A binder for this site on a bacterial IS3 family transposase had a mixed chemical problem to solve. The surface offered aromatic and aliphatic side chains, which generally favor burial, interspersed with charged residues and exposed backbone groups, which give up their water readily only in exchange for a polar partner. The candidate was a 91-residue minibinder with three helices. Every structure and binding outcome described here was computed, with no affinity measurement behind it.

Target sequence: MCSALKFPRSTYYAALNHVPSKREQEYNEFSNKVFSIYNEFKKRYGAIKIHRELNDRNIPCSVKCVQRHMKKLEIKSIV

Starting binder sequence: QPPSPEEMAMNAMVPAMMRLIQMGAPPNISDEEIARVIAAEIRNNERARGLPPLSDEERERVAREAARRLAPELRRRLREAAERRAREASQ

Backbone model:
């Protein structure tokens, strides 16, 4: 019935041309690091351990900042 | 230091996922279409940072790898979003 990926033709492609601001880039980069660490440690790390891992990698952050990103990403330690 | 192609793809994964969820992408979205969105986010980041663009082949390669890694979580979230919409519509 529906051809592959008809849903986003006009709106979808318009959204794909968005160039992120510098602030947006920084936000996204940090979110990706949080997400990457979370998955690297098999979803077992909460904010405190993710924060510790980021600091060990010399990425400055607060636990609260990690918590905010985890909430927005809808991720939570499975243990 | 400029990011590697793999880092560019990794940095594009979360924004691509959030955009697809926000736009209401279908839960059966293909890996290929996920990769297309990731590749577009890579290009958006290249423009934003003033970086020379990756070749089309390299961008497609890393975007496909990232899409495969993202797809299970993305599809789960898209299904959850679709289920929420169906419940709300029945009120």
């Amino acid at each position: 019935m529906c051809s592959a990926l008809k849903f986003p033709r006009s709106t979808y492609y318009a959204a794909l041309n968005h160039v992120p601001s510098k602030r947006e880039q920084e936000y996204n980069e940090f979110s990706n690091k949080v997400f990457s660490i979370y998955n690297e440690f098999k979803k077992r790390y909460g904010a405190i351990k993710i924060h510790r891992e980021l600091n060990d990698r010399n990425i400055p952050c607060s636990v609260k900042c990690v918590q905010r990103h985890m909430k927005k990403l809808e991720i939570k330690s499975i243990v | 230091q400029p990011p590697s192609p793999e880092e560019m793809a990794m940095n594009a994964m979360v924004p691509a996922m959030m955009r697809l969820i926000q736009m209401g992408a279908p839960p059966n979205i293909s890996d290929e279409e996920i990769a297309r969105v990731i590749a577009a986010e890579i290009r958006n980041n290249e423009r934003a940072r003033g970086l020379p663009p990756l070749s089309d082949e390299e961008r497609e390669r890393v975007a496909r790898e990232a899409a495969r890694r993202l797809a299970p979580e993305l599809r789960r979230r898209l299904r959850e979003a679709a289920e929420r919409r169906a419940r709300e519509a029945s009120q």

In the starting model, the binder's first helix spanned two target patches. Binder Val14 lay against target Phe35 and Leu73, while binder Met23 met target Tyr12 and Ala15. The second helix ran past target Tyr12 and Leu16 toward the loop beginning at His18, and the third reached the backbone of target Leu73. Each mutant was built on the best design so far, called the current lead, and compared with it.

The first mutant changed binder Glu33 to Tyr and was predicted to bind less avidly than the current lead. Glu33, in the second helix, had rested against target Tyr12, whereas the mutant could not be placed reliably on the target. Pairing aromatic rings can be favorable, but only with room and a suitable angle, and one of these may have been missing. Glutamate stayed.

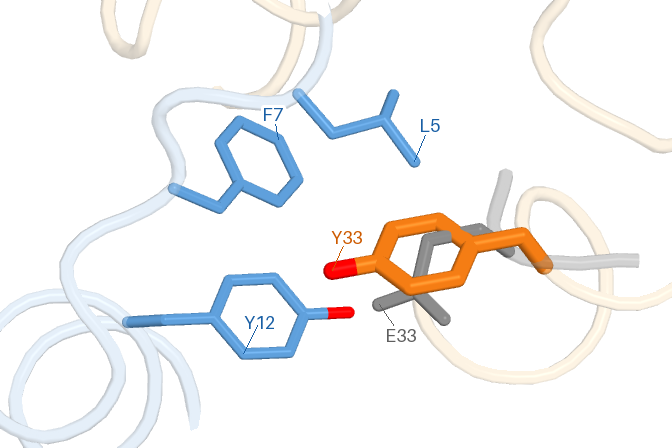
Binder Glu33 to Tyr beside target Leu5, Phe7 and Tyr12, with the old side chain in gray, the new one in orange and target residues in blue. Only one of the repeated predictions is pictured each time, with dashes for its possible hydrogen bonds; only those that persist from model to model count as bonds in the text.

With Arg36 to Lys in place, the binder was predicted to bind about as well as before. Neither side chain kept a steady contact with the target from this second-helix position. The exchange preserved a positive charge and a flexible chain, so the interface probably had little to respond to. The substitution was not carried forward.

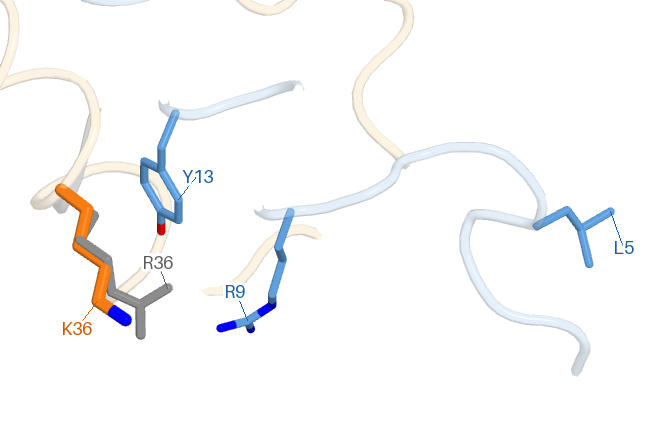
Binder Arg36 to Lys, shown with target Leu5, Arg9 and Tyr13.

Bearing Met23 to Phe in its first helix, the binder was expected to bind with essentially unchanged strength. Methionine had touched target Tyr12 and Ala15, and phenylalanine kept both partners while also reaching target Phe7. Either hydrophobic side chain apparently served this patch, a reminder that an added contact need not bring an advantage. The current lead kept Met23.

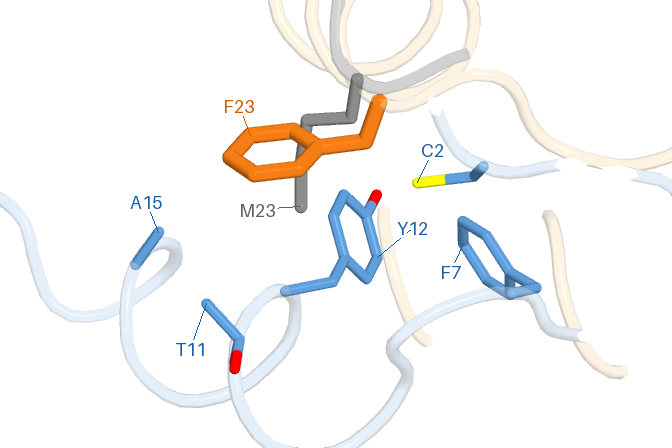
Binder Met23 to Phe among target residues including Phe7, Tyr12 and Ala15.

Changing binder Val14 to Ile lowered predicted binding. This first-helix valine had nestled among target Ser31, Asn32, Phe35 and Leu73, with a hydrogen bond from its backbone to Asn32. The mutant yielded no trustworthy bound arrangement. Isoleucine is also branched and nonpolar but has an extra carbon, so the result suggested a close fit with little spare room. Valine was retained.

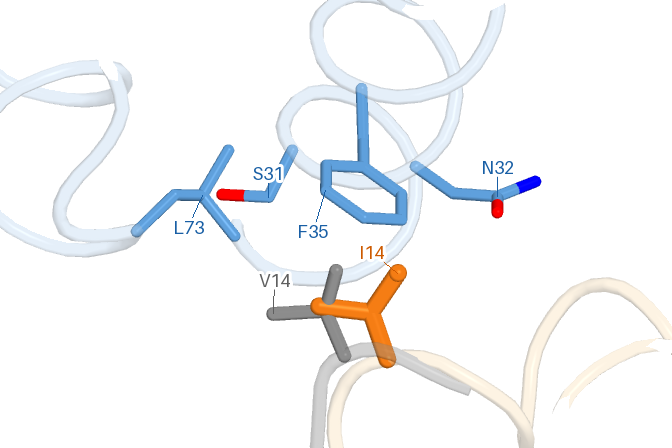
Binder Val14 to Ile, with target Ser31, Asn32, Phe35 and Leu73.

For Val37 to Trp, in the binder's second helix, computed binding was higher. Valine had contacted target Tyr12 and Leu16, and tryptophan held these while extending to target Ala15. Those residues share one face of a helix, which the broad indole ring plausibly covered more fully. Nearby, binder Arg19 gained contact with target His18, and binder Asn44 with target Asn17 and Val19. This mutant became the current lead.

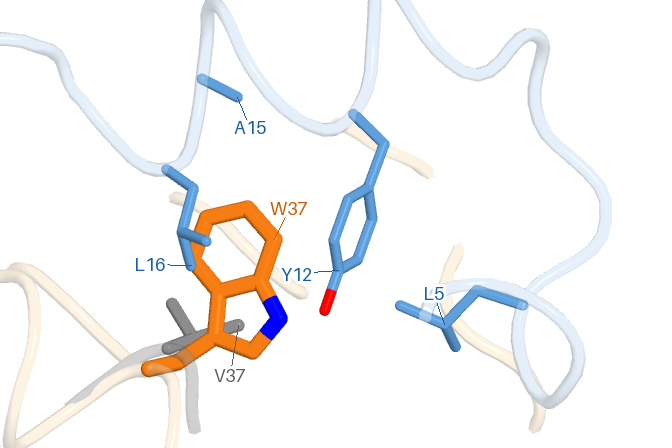
Binder Val37 to Trp, with target Leu5, Tyr12, Ala15 and Leu16.

The Gln22 to Pro mutant was predicted to bind less avidly than the current lead. Binder Gln22 had no lasting target contact, and the mutant's position on the target was uncertain, so contacts did not explain the loss. Proline lacks the amide hydrogen used in helical hydrogen bonding, and it may have distorted the end of the first helix next to binder Met23. The substitution was dropped.

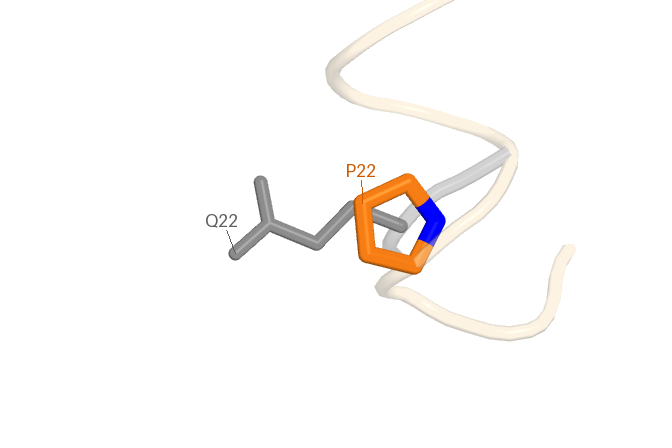
Binder Gln22 to Pro, with no target residue near enough to be drawn.

With Glu33 to Val in place, the binder was expected to bind more weakly. In the current lead, Glu33 lay against target Leu5 and formed a hydrogen bond with target Tyr12. No dependable complex emerged with valine, whose short nonpolar side chain could not have supplied that bond. Together with the tyrosine result, this suggested that glutamate's flexible reach and carboxylate suited the position. Glu33 again remained.

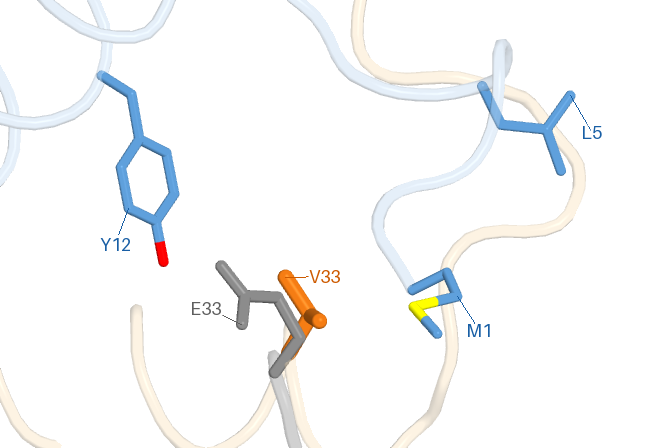
Binder Glu33 to Val, shown with target Met1, Leu5 and Tyr12.

Bearing Pro15 to Asp, the binder was predicted to bind far less strongly. Pro15, in the first helix, had sat against target Asn28, but the mutant's contacts could not be assigned with confidence. Aspartate may have put a charge where water was scarce, or removed a backbone shape that positioned binder Val14. Proline was kept, showing that its usual reputation in helices has to be weighed site by site.

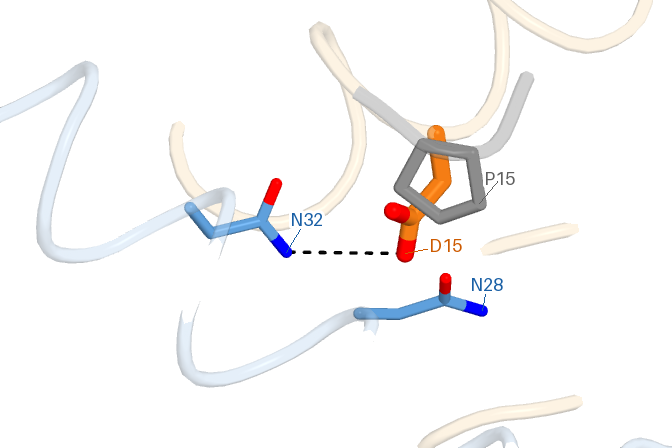
Binder Pro15 to Asp beside target Asn28 and Asn32.

Changing binder Trp37 to Ile sharply lowered computed binding. Tryptophan had covered target Tyr12, Ala15 and Leu16, while the isoleucine mutant found no well-defined placement. Like the original valine, isoleucine is hydrophobic but compact and branched near the backbone. Both fared worse than tryptophan, which pointed to a need for a broad surface as well as nonpolar character. Trp37 stayed.

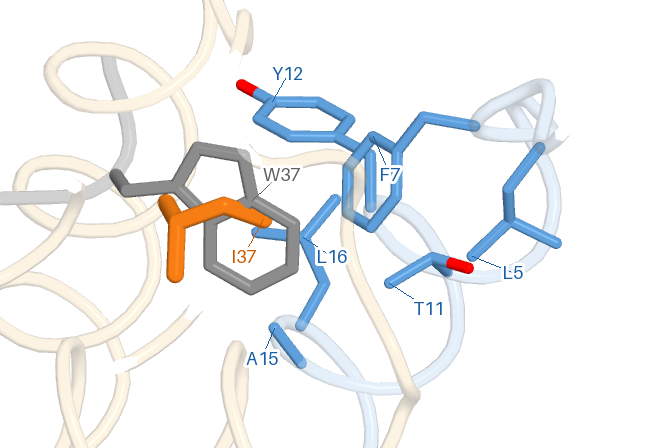
Binder Trp37 to Ile among target residues including Tyr12, Ala15 and Leu16.

For Asn44 to Lys, in the binder's second helix, predicted binding was lower. Asparagine had formed hydrogen bonds with the backbone of target Leu16 and His18 while touching Asn17, His18 and Val19. The mutant gave no reliable interface to compare. A short amide can both donate and accept hydrogen bonds, whereas the longer lysine side chain can only donate, so it probably matched this backbone poorly. Asn44 was retained.

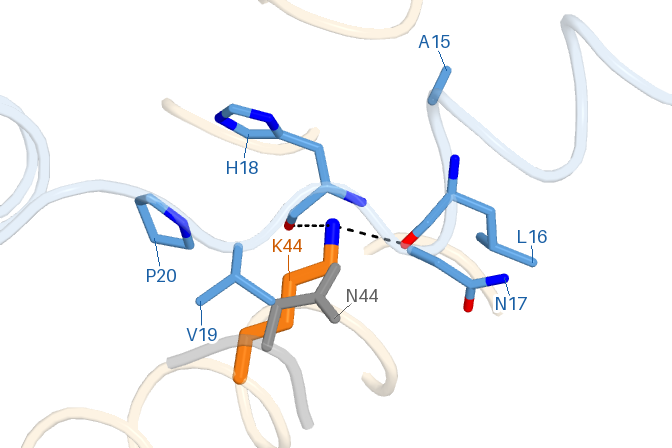
Binder Asn44 to Lys along the target segment from Ala15 to Pro20.

The Val14 to Trp mutant was expected to bind less avidly than the current lead. Binder Val14 had engaged target Asn32, Phe35 and Leu73. Tryptophan touched target Lys72 and Leu73, giving up Phe35 and Asn32, including the backbone hydrogen bond. A new salt bridge between binder Arg77 and target Glu74 apparently did not compensate. As with isoleucine, the larger side chain seemed not to fit the space, and valine stayed.

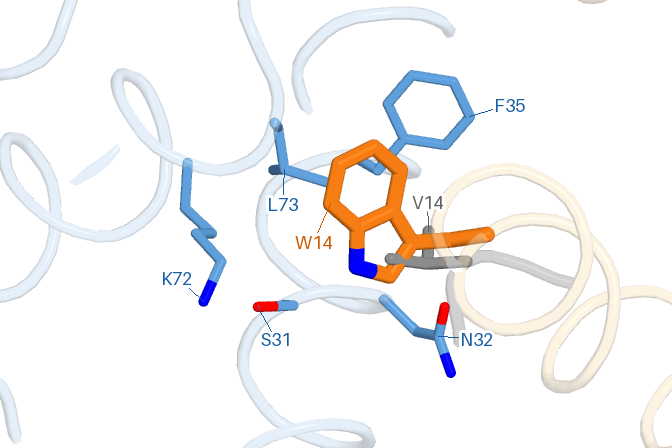
Binder Val14 to Trp, with target Ser31, Asn32, Phe35, Lys72 and Leu73.

With Arg77 to Lys in its third helix, the binder was predicted to bind better. Arginine had formed a hydrogen bond with the backbone of target Leu73, and lysine reached the backbone of both Leu73 and Glu74. Binder Leu70 and Glu73 also came into contact with target Phe35, and binder Val14 regained target Ser31. Lysine's smaller charged tip may have let the third helix settle closer. This mutant, carrying Trp37 and Lys77, became the current lead.

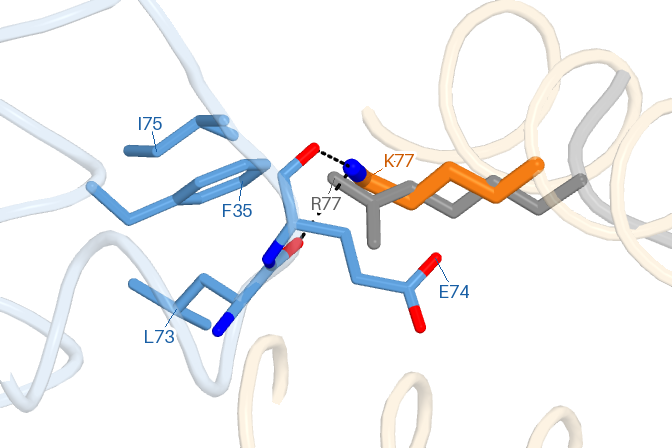
Binder Arg77 to Lys, with target Phe35, Leu73, Glu74 and Ile75.

Bearing Arg19 to Lys in its first helix, the binder was expected to bind more strongly. In the current lead, arginine had simply leaned on target Ala15 and His18. Lysine still touched Ala15 and formed hydrogen bonds with the backbone of both residues. Carbonyl oxygens at the end of a helix often lack backbone partners, so an ammonium group plausibly suited this spot. Although binder Met18 lost contact with target Leu73, Lys19 joined Trp37 and Lys77 in the current lead.

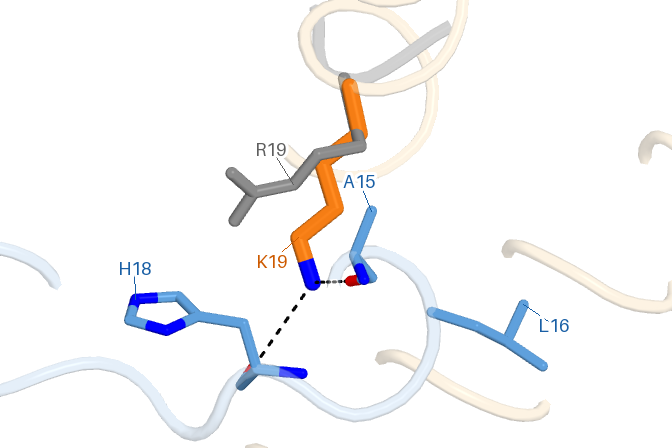
Binder Arg19 to Lys beside target Ala15, Leu16 and His18.

Changing binder Ala12 to Val greatly lowered predicted binding. This first-helix alanine had only grazed target Asn32, and the mutant could not be positioned with any certainty, so the contacts left the size of the loss unexplained. Valine is bulkier and less favorable in helices than alanine, and it may have disturbed the binder's own structure. The substitution was set aside.

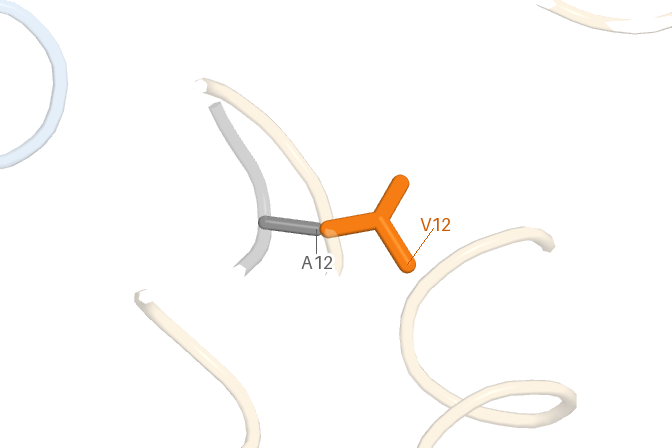
Binder Ala12 to Val, with no target residue close enough to appear.

For binder Lys19 to Glu, computed binding was far lower. Glutamate remained against target Ala15, but the hydrogen bonds to the backbone of Ala15 and His18 disappeared. A carboxylate cannot donate hydrogen bonds to carbonyl oxygens and tends to repel them. The arginine, lysine and glutamate results together suggested that this helix end favored a positive donor with suitable geometry. Lys19 was kept.

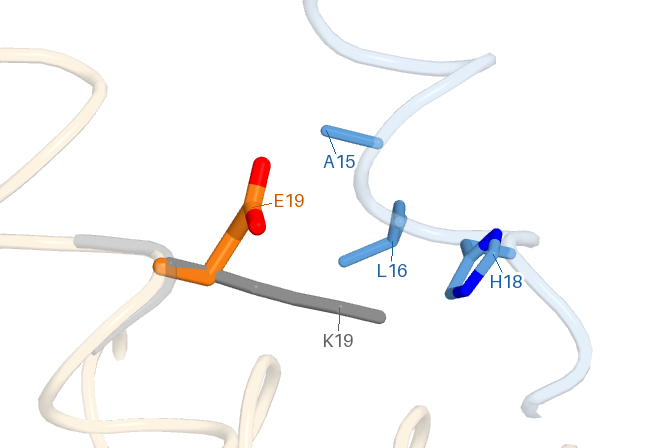
Binder Lys19 to Glu beside target Ala15, Leu16 and His18.

The Ala25 to Arg mutant was predicted to bind far less avidly than the current lead. Ala25, in the loop between the binder's first and second helices, had just brushed target Leu5, and no credible bound arrangement was obtained with arginine. A long charged side chain might have crowded this largely nonpolar corner or altered the loop, though the contacts established neither. Alanine remained.

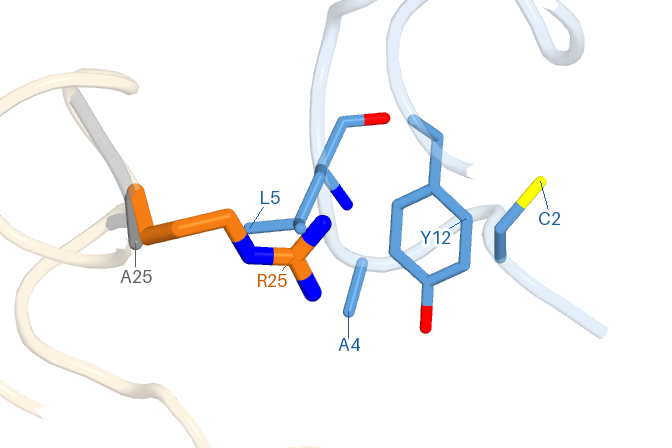
Binder Ala25 to Arg laid onto the earlier design's pose, with target Cys2, Ala4, Leu5 and Tyr12.

The best design overall combined Val37 to Trp, Arg77 to Lys and Arg19 to Lys. It was predicted to bind far better than the starting binder, and its interface was modelled with confidence.

Final binder sequence: QPPSPEEMAMNAMVPAMMKLIQMGAPPNISDEEIARWIAAEIRNNERARGLPPLSDEERERVAREAARRLAPELRRKLREAAERRAREASQ

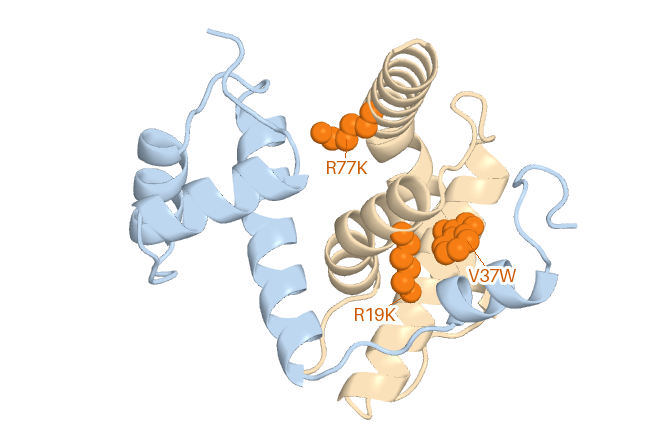
The whole final complex, with the target in pale blue, the binder in pale orange and the side chains that differ from the start as orange spheres.

Taken together, the predictions favored a binder that matched each nonpolar patch in size. Target Tyr12, Ala15 and Leu16 were best served by a broad tryptophan at binder position 37, with methionine or phenylalanine nearby at 23. The patch around target Phe35 and Leu73 preferred a small valine at binder position 14, and Phe35 was further covered by binder Met17, Leu70 and Glu73. For the polar groups, the models favored binder Lys19 and Asn44 against the target backbone from Ala15 to His18, binder Lys77 against the backbone of target Leu73 and Glu74, and binder Glu33 as a hydrogen-bond partner for target Tyr12.

On the binder side, the predictions argued against enlarging Val14, using a compact aliphatic residue at 37, putting an acid at 15 or 19, exchanging Glu33 for tyrosine or valine, or replacing Asn44 with lysine. They also disfavored valine at 12, proline at 22 and arginine at 25, so even positions with little or no target contact called for care.